The target is the sulfurtransferase complex subunit TusB from Candidatus Desantisbacteria.

Here is its sequence: MALYLVDKPNGEIAASVSAMDSDAKVVLIKDGVYLNPSTMHGKVYAMEDDVHARGLKDRLAGKAESIGYPQLVDLIVGNKVVNLA

And here is our starting nanobody, numbered sequentially along the chain: DVQLVESGGGLVQAGGSLRLSCAASGFTGSDYIEYWGRQAPGKGREWVSGINSKNGETYYASSVKGRFTISRDNAKNTLYLQMNNLKPEDTALYYCATFDLDISPDRPDGSYWGQGTQVTVSS

Predicted structure:
Amino acid sequence: MALYLVDKPNGEIAASVSAMDSDAKVVLIKDGVYLNPSTMHGKVYAMEDDVHARGLKDRLAGKAESIGYPQLVDLIVGNKVVNLA
Amino acid sequence: DVQLVESGGGLVQAGGSLRLSCAASGFTGSDYIEYWGRQAPGKGREWVSGINSKNGETYYASSVKGRFTISRDNAKNTLYLQMNNLKPEDTALYYCATFDLDISPDRPDGSYWGQGTQVTVSS
Repeated sequence: MALYLVDKPNGEIAASVSAMDSDAKVVLIKDGVYLNPSTMHGKVYAMEDDVHARGLKDRLAGKAESIGYPQLVDLIVGNKVVNLA
Repeated sequence: DVQLVESGGGLVQAGGSLRLSCAASGFTGSDYIEYWGRQAPGKGREWVSGINSKNGETYYASSVKGRFTISRDNAKNTLYLQMNNLKPEDTALYYCATFDLDISPDRPDGSYWGQGTQVTVSS
């Protein structure tokens, strides 16, 4: 199972992730939290601190699961990490 | 080159204590995750404790909460795991790890880990 870390709001990255099968996991970090999760097929997570720092909580509510560092570590340990920088 | 070297493992009776150390060198990142993981024979890797580099917050897996304490000496660039009230279930290869959150196209993954130190808890 692949875990994709996305730190930039690049539309080509979003399109690539949206073409993946339903088992993909995506974590939006830093400026990646500006991406629209509704365009993606996999499970989408967003780092709570990055969302809060950019005032995006309401925009992402119900669209991406907000996670902290323990959940991020769990995802990193449990999956094959692929950087989409 | 990033190097992580664990020490402090050994054989201990149930109820006993050990302190693990992880000496880090070569790492220059400013935004990263540090954690202790473990792997028991025939099982997958699991994390047990972590510390956030930005704010110093500590995190524990439910199986070790209240028994293990993570800490860091920034001057020595060394991560510690104090393990108290050890149980036979804690027997594993313990490793420290970092994950660099400064993502770069020139680095296909940001994970670094040491070779580990064995902890064996006898009943």

Nothing here is measured experimentally; the structures and binding effects are all computational predictions.

## Valine at 101

L101V leaves us with a far weaker predicted binder. The original leucine, in CDR3, makes a backbone hydrogen bond to the target's K30, and with valine the complex cannot be placed reliably. Valine has the same backbone atoms, so we might infer that leucine's shape helps position the loop. We keep the starting design.

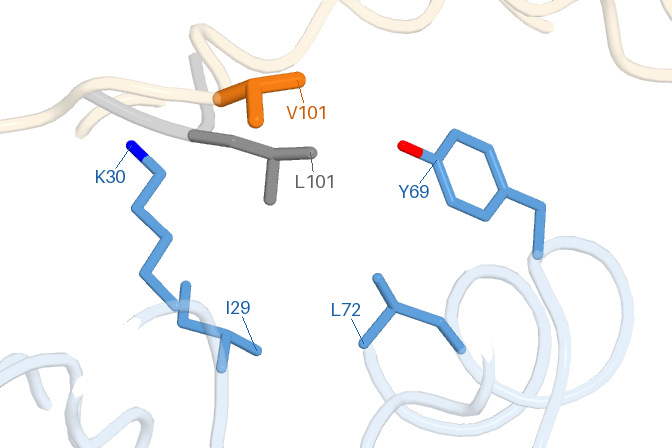
L101V is overlaid on the earlier pose near target I29, K30, Y69 and L72, with the old side chain gray, the new one orange and target residues blue. Each close-up shows one of several predicted models, with close polar atoms joined by dashes; the discussion ignores those that don't recur across predictions.

## Tyrosine at 105, glutamine at 107

For P105Y+R107Q, the prediction is essentially unchanged binding. In CDR3, P105 rests against target A85, and tyrosine reaches L84 as well. Meanwhile, R107's backbone hydrogen bond to target N83 gives way to a glancing contact, and binder N52 gains a hydrogen bond to target Y69. Perhaps gains and losses cancel. Neither substitution is kept.

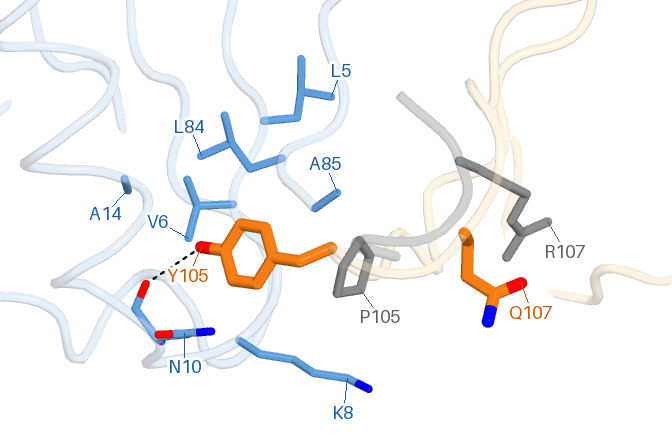
P105Y+R107Q is shown with the old binder overlaid on the new pose, near target residues including L84 and A85.

## Leucine at 99

Carrying F99L, the modelled complex appears far less stable than the starting one. F99, in CDR3, lies against a hydrophobic patch formed by the target's L5, I76 and V81. Leucine gives no trustworthy binding pose, which suggests that this patch needs the ring's size as well as its hydrophobicity. F99 stays.

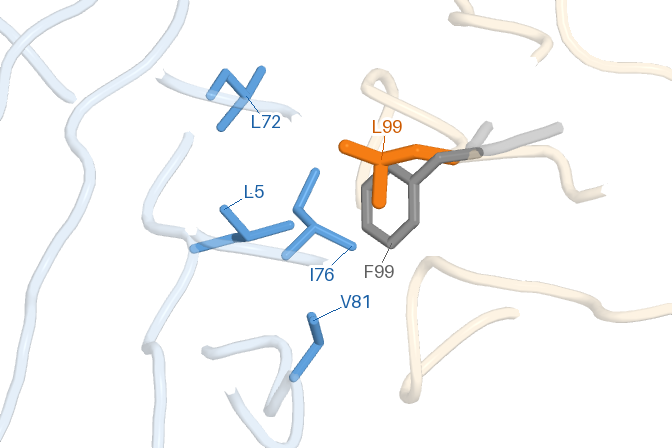
Here is F99L beside target L5, L72, I76 and V81.

## Leucine at 103

Introduced into CDR3, I103L is a predicted improvement for binding. Leucine keeps isoleucine's contacts with target L5, D7, I29 and N83 and gives up A85. Now notice the neighbours: binder S104 and P108 both gain backbone hydrogen bonds to target N83. Moving the side chain's branch away from the backbone may let the loop settle against that strand. This becomes the best design so far.

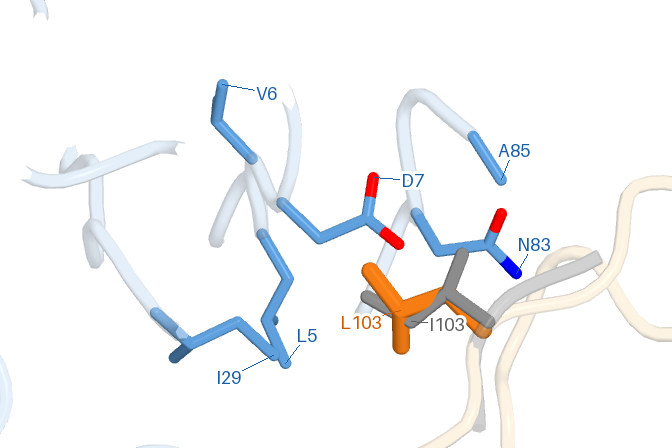
I103L appears among target L5, V6, D7, I29, N83 and A85.

## Asparagine at 59, glutamate at 99

Y59N+F99E is predicted to weaken binding severely. Beforehand, Y59 in CDR2 leans on target Y69 and P70, while F99 covers the hydrophobic patch; afterwards, no convincing arrangement emerges. A charge on that patch is probably costly, but we cannot separate the two substitutions, and both are dropped.

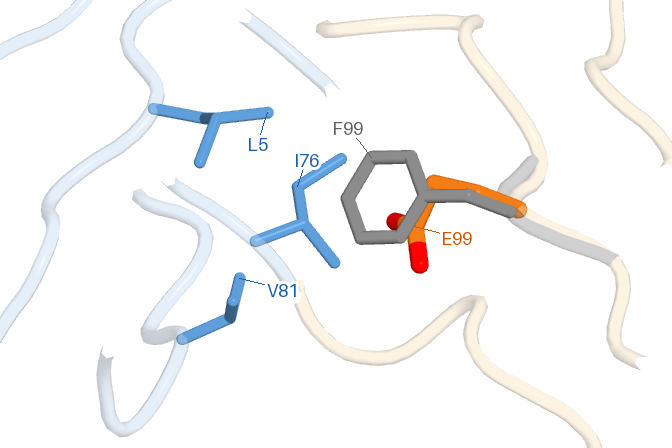
F99E is overlaid on the earlier pose beside target L5, I76 and V81.

## Phenylalanine at 101

L101F leaves the nanobody a much weaker binder in the prediction. Where leucine offers its backbone hydrogen bond to target K30, phenylalanine yields no dependable pose. A smaller and a larger side chain have now both fared badly, hinting at a close requirement for shape. We retain leucine.

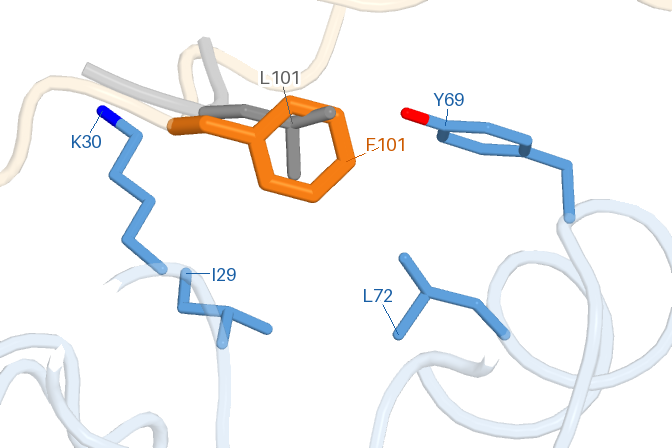
L101F is shown with target I29, K30, Y69 and L72.

## Lysine at 35

For Y35K, computed binding falls far below the best design so far. Y35, in CDR1, sits against V73 and V77 on a target helix, and with lysine the binder's placement becomes uncertain. Those valines offer nothing to balance a charge, so a broad ring plausibly suits them better. Tyrosine remains.

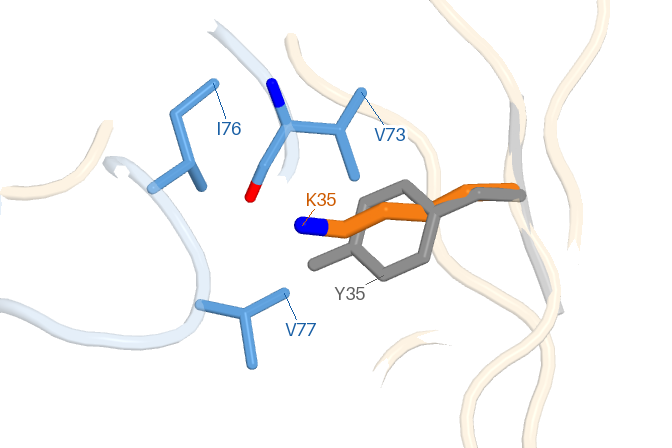
Y35K is superimposed on the earlier pose next to target V73, I76 and V77.

## Leucine at 52

Carrying N52L, the predicted complex appears about as stable as the best design so far. Both asparagine and leucine at this CDR2 position lie against target Y69. The site seems to accept either a polar or a nonpolar group of this size, and we continue with N52.

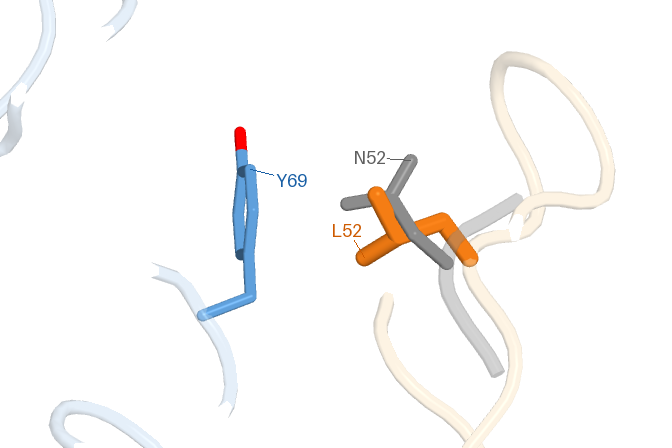
Here is N52L beside target Y69.

## Methionine at 59

Introduced into CDR2, Y59M is an improvement for modelled binding. Methionine touches target Y69 and P70 just as tyrosine does, while binder Y35 loses its contact with target V73. A flexible, nonpolar side chain is a reasonable partner for those two rings, but the contacts do not explain the gain. We carry Y59M forward with I103L.

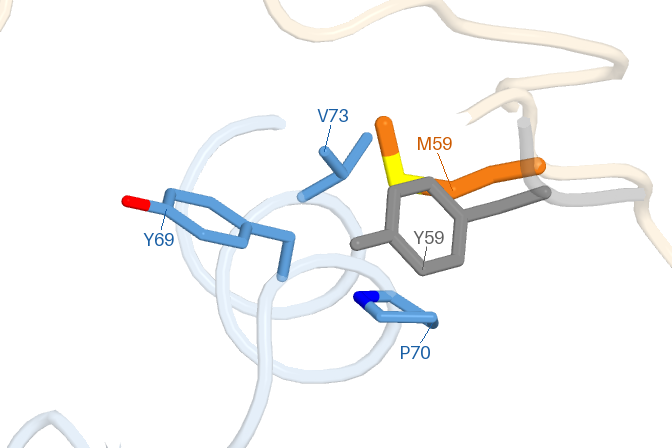
Y59M appears with target Y69, P70 and V73.

## Phenylalanine at 101, with M59

L101F again sharply weakens predicted binding, now in the design containing M59. Leucine's backbone bond to target K30 once more gives way to an unresolved pose. The preference at 101 thus holds with either residue at 59, and leucine stays.

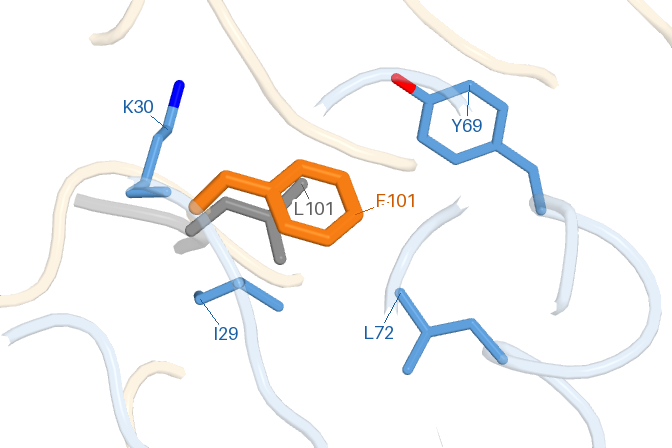
L101F is drawn in this background with target I29, K30, Y69 and L72.

## Isoleucine at 31, asparagine at 102

D31I+D102N leaves us with a binder expected to be far weaker. D31 in CDR1 and D102 in CDR3 each form a salt bridge with target K30. This variant removes both negative charges and cannot be positioned with confidence. Lost charge pairing is a likely cause, though we cannot apportion it here. Both aspartates stay.

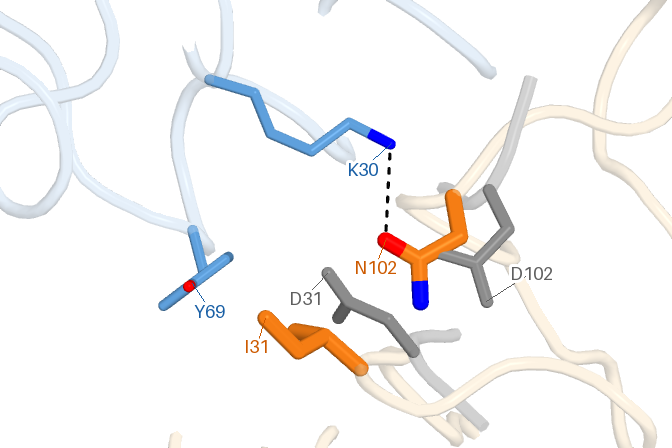
D31I+D102N is shown near target K30 and Y69.

## Tyrosine at 59, serine at 110

For M59Y+G110S, the prediction is greatly improved binding over the best design so far. In CDR3, G110 only grazes target N83, whereas serine, which brings a hydroxyl, hydrogen bonds to it. The restored Y59 keeps the contacts with target Y69 and P70. Binder Y35 also regains target V73, and binder N52 gains a hydrogen bond to target Y69.

Which substitution matters? This variant differs from the earlier I103L design only by G110S, and it beats the design that replaced that one. That points to serine, although we have not seen it paired with M59. We adopt both substitutions.

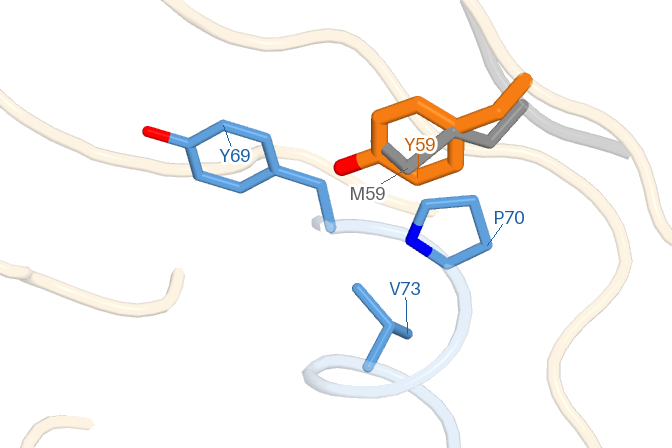
M59Y is shown beside target Y69, P70 and V73.

## Aspartate at 99, alanine at 109

Carrying F99D+D109A, the computed complex appears far less stable than the best design so far. We go from F99 covering the hydrophobic patch, and D109 brushing target V81 and N83, to no reliable pose. This fits a need for the ring at 99, but D109A could contribute too. Neither is kept.

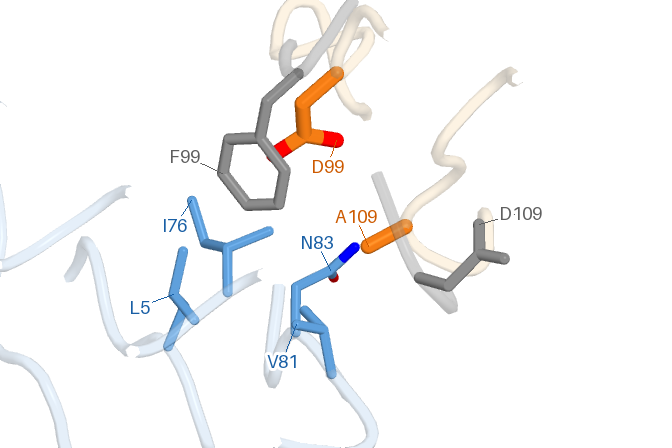
F99D+D109A is overlaid on the earlier pose with target L5, I76, V81 and N83.

## Phenylalanine at 109

Introduced alone, D109F is a major setback for predicted binding. This CDR3 aspartate makes only slight contact with target V81 and N83, yet phenylalanine leaves the docking uncertain. Such faint contacts do not explain the loss; perhaps the loop needs aspartate or cannot house a ring. D109 stays.

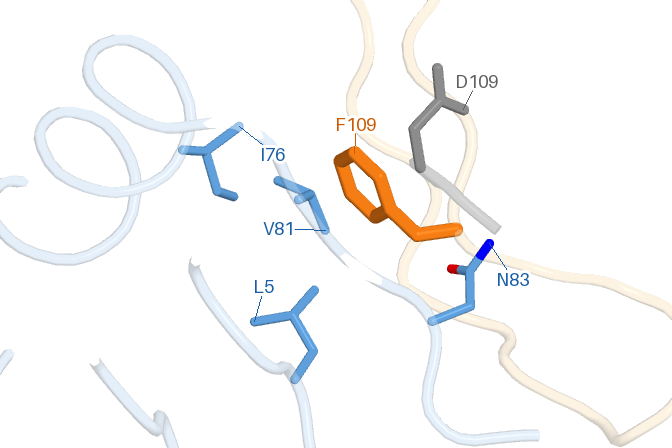
Here is D109F near target L5, I76, V81 and N83.

## Tyrosine at 102

D102Y greatly weakens modelled binding. The salt bridge to target K30 shrinks to a passing touch. Binder N52 also loses its hydrogen bond to target Y69, and binder P108 its backbone bonds to target N83, although binder I33 picks up target L72. Trading a compact acid for a neutral ring seems to disturb more than the charge pair, so we keep D102.

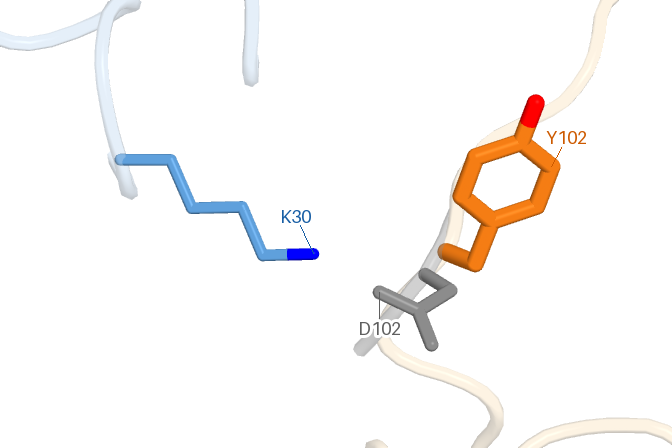
D102Y appears beside target K30.

## Isoleucine at 103

L103I, a reversal, leaves a much weaker predicted binder. Isoleucine touches target A85 but loses I29, and binder I33 gains target L72. More telling, the backbone hydrogen bonds from binder S104 and P108 to target N83 disappear. They arrive with leucine and leave with it, supporting the idea that this side chain sets the loop's fit. We hold on to L103.

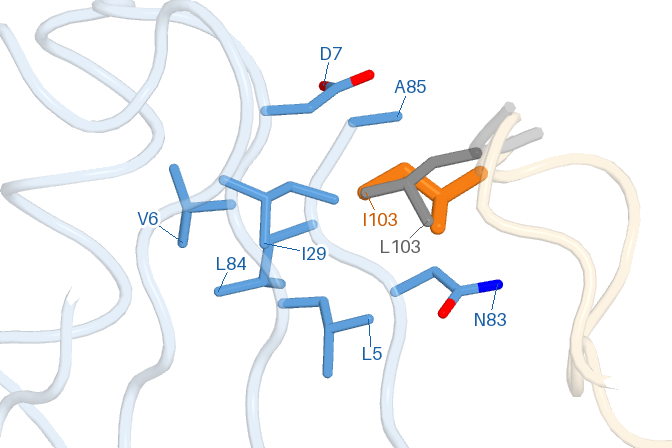
L103I is shown among target residues including L5, D7, I29, N83 and A85.

## Methionine at 31

For D31M, expected binding is far below the best design so far. Methionine cannot reproduce aspartate's salt bridge to target K30, and no well-defined complex emerges. Binder D102 is still present, so one acid apparently cannot cover for the other. D31 remains.

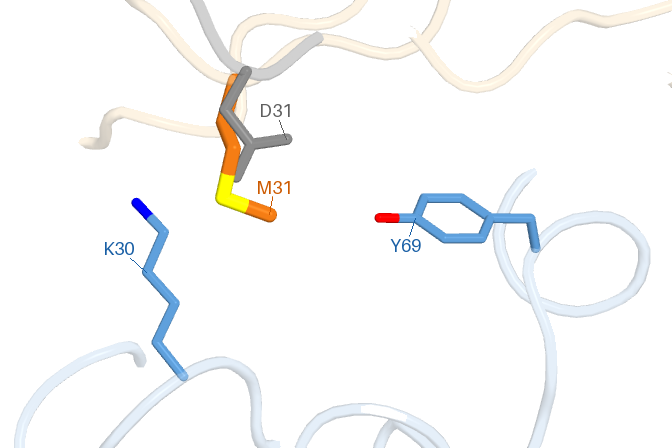
Here is D31M with target K30 and Y69.

## Tyrosine at 103

Carrying L103Y, the modelled complex appears much less stable than the best design so far. Leucine nestles among target L5, D7, I29 and N83, whereas tyrosine gives no credible placement. A site that distinguishes leucine from isoleucine may well lack room for a rigid ring. Leucine stays.

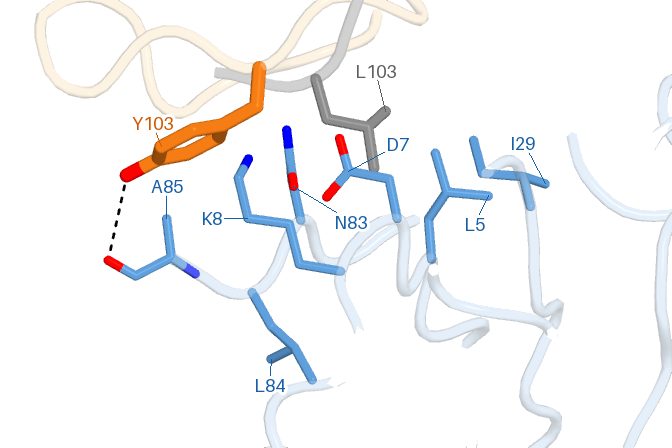
L103Y appears among target residues including L5, D7, I29 and N83.

## Leucine at 99, asparagine at 110

Introduced together, F99L+S110N is a large setback for computed binding. L99 still reaches target L5 and I76 but misses V81, while N110 keeps a hydrogen bond to target N83 and also rests against it. Nearby, binder I33 swaps target V73 for L72, and binder Y35 gains target I76. Given its earlier result alone, F99L is the likelier cause, though S110N is untested separately. Both are dropped.

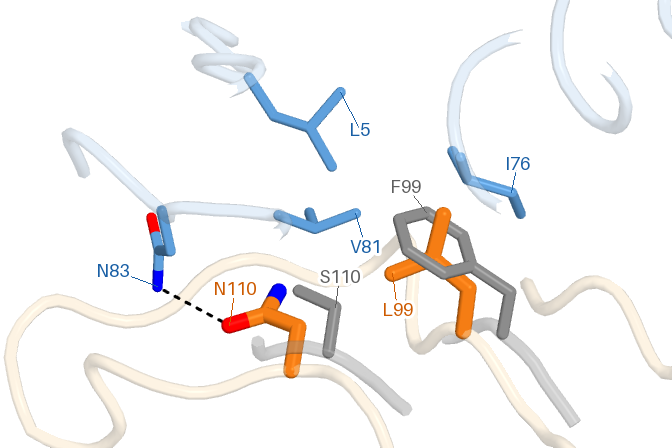
F99L+S110N is shown with target L5, I76, V81 and N83.

## What this target wants

The best design overall is I103L+G110S, predicted to bind far better than the start, with a confidently modelled interface.

Here is its sequence: DVQLVESGGGLVQAGGSLRLSCAASGFTGSDYIEYWGRQAPGKGREWVSGINSKNGETYYASSVKGRFTISRDNAKNTLYLQMNNLKPEDTALYYCATFDLDLSPDRPDSSYWGQGTQVTVSS

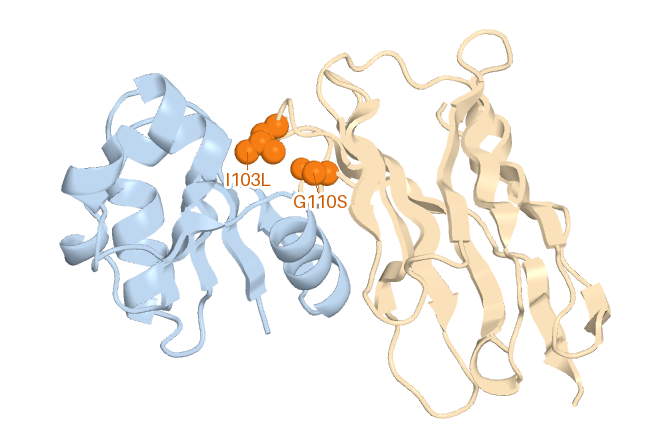
The whole final complex shows the target in pale blue and the binder in pale orange, with the I103L+G110S side chains as orange spheres.

So what do the predictions favor? First, a CDR3 fitted closely to the target strand carrying N83. That means leucine at binder 103, which accompanies the backbone hydrogen bonds from S104 and P108, and a small hydrogen-bonding serine at 110.

Second, they favor covering the target's hydrophobic surface, with the binder's aromatic F99 over L5, I76 and V81, and its Y35 over V73 and V77. Binder I33 and framework W47 also line that helix, though neither is varied. Third, they favor acids at both binder 31 and 102, paired with target K30.

There appears to be latitude around target Y69, where binder 52 accepts asparagine or leucine and 59 accepts tyrosine or methionine, and the joint substitution at 105 and 107 is tolerated too. The predictions argue against neutralizing either acid, shrinking F99, putting charge against the hydrophobic surfaces, using β-branched residues at 101 or 103, and placing aromatic rings at 101, 102, 103 or 109.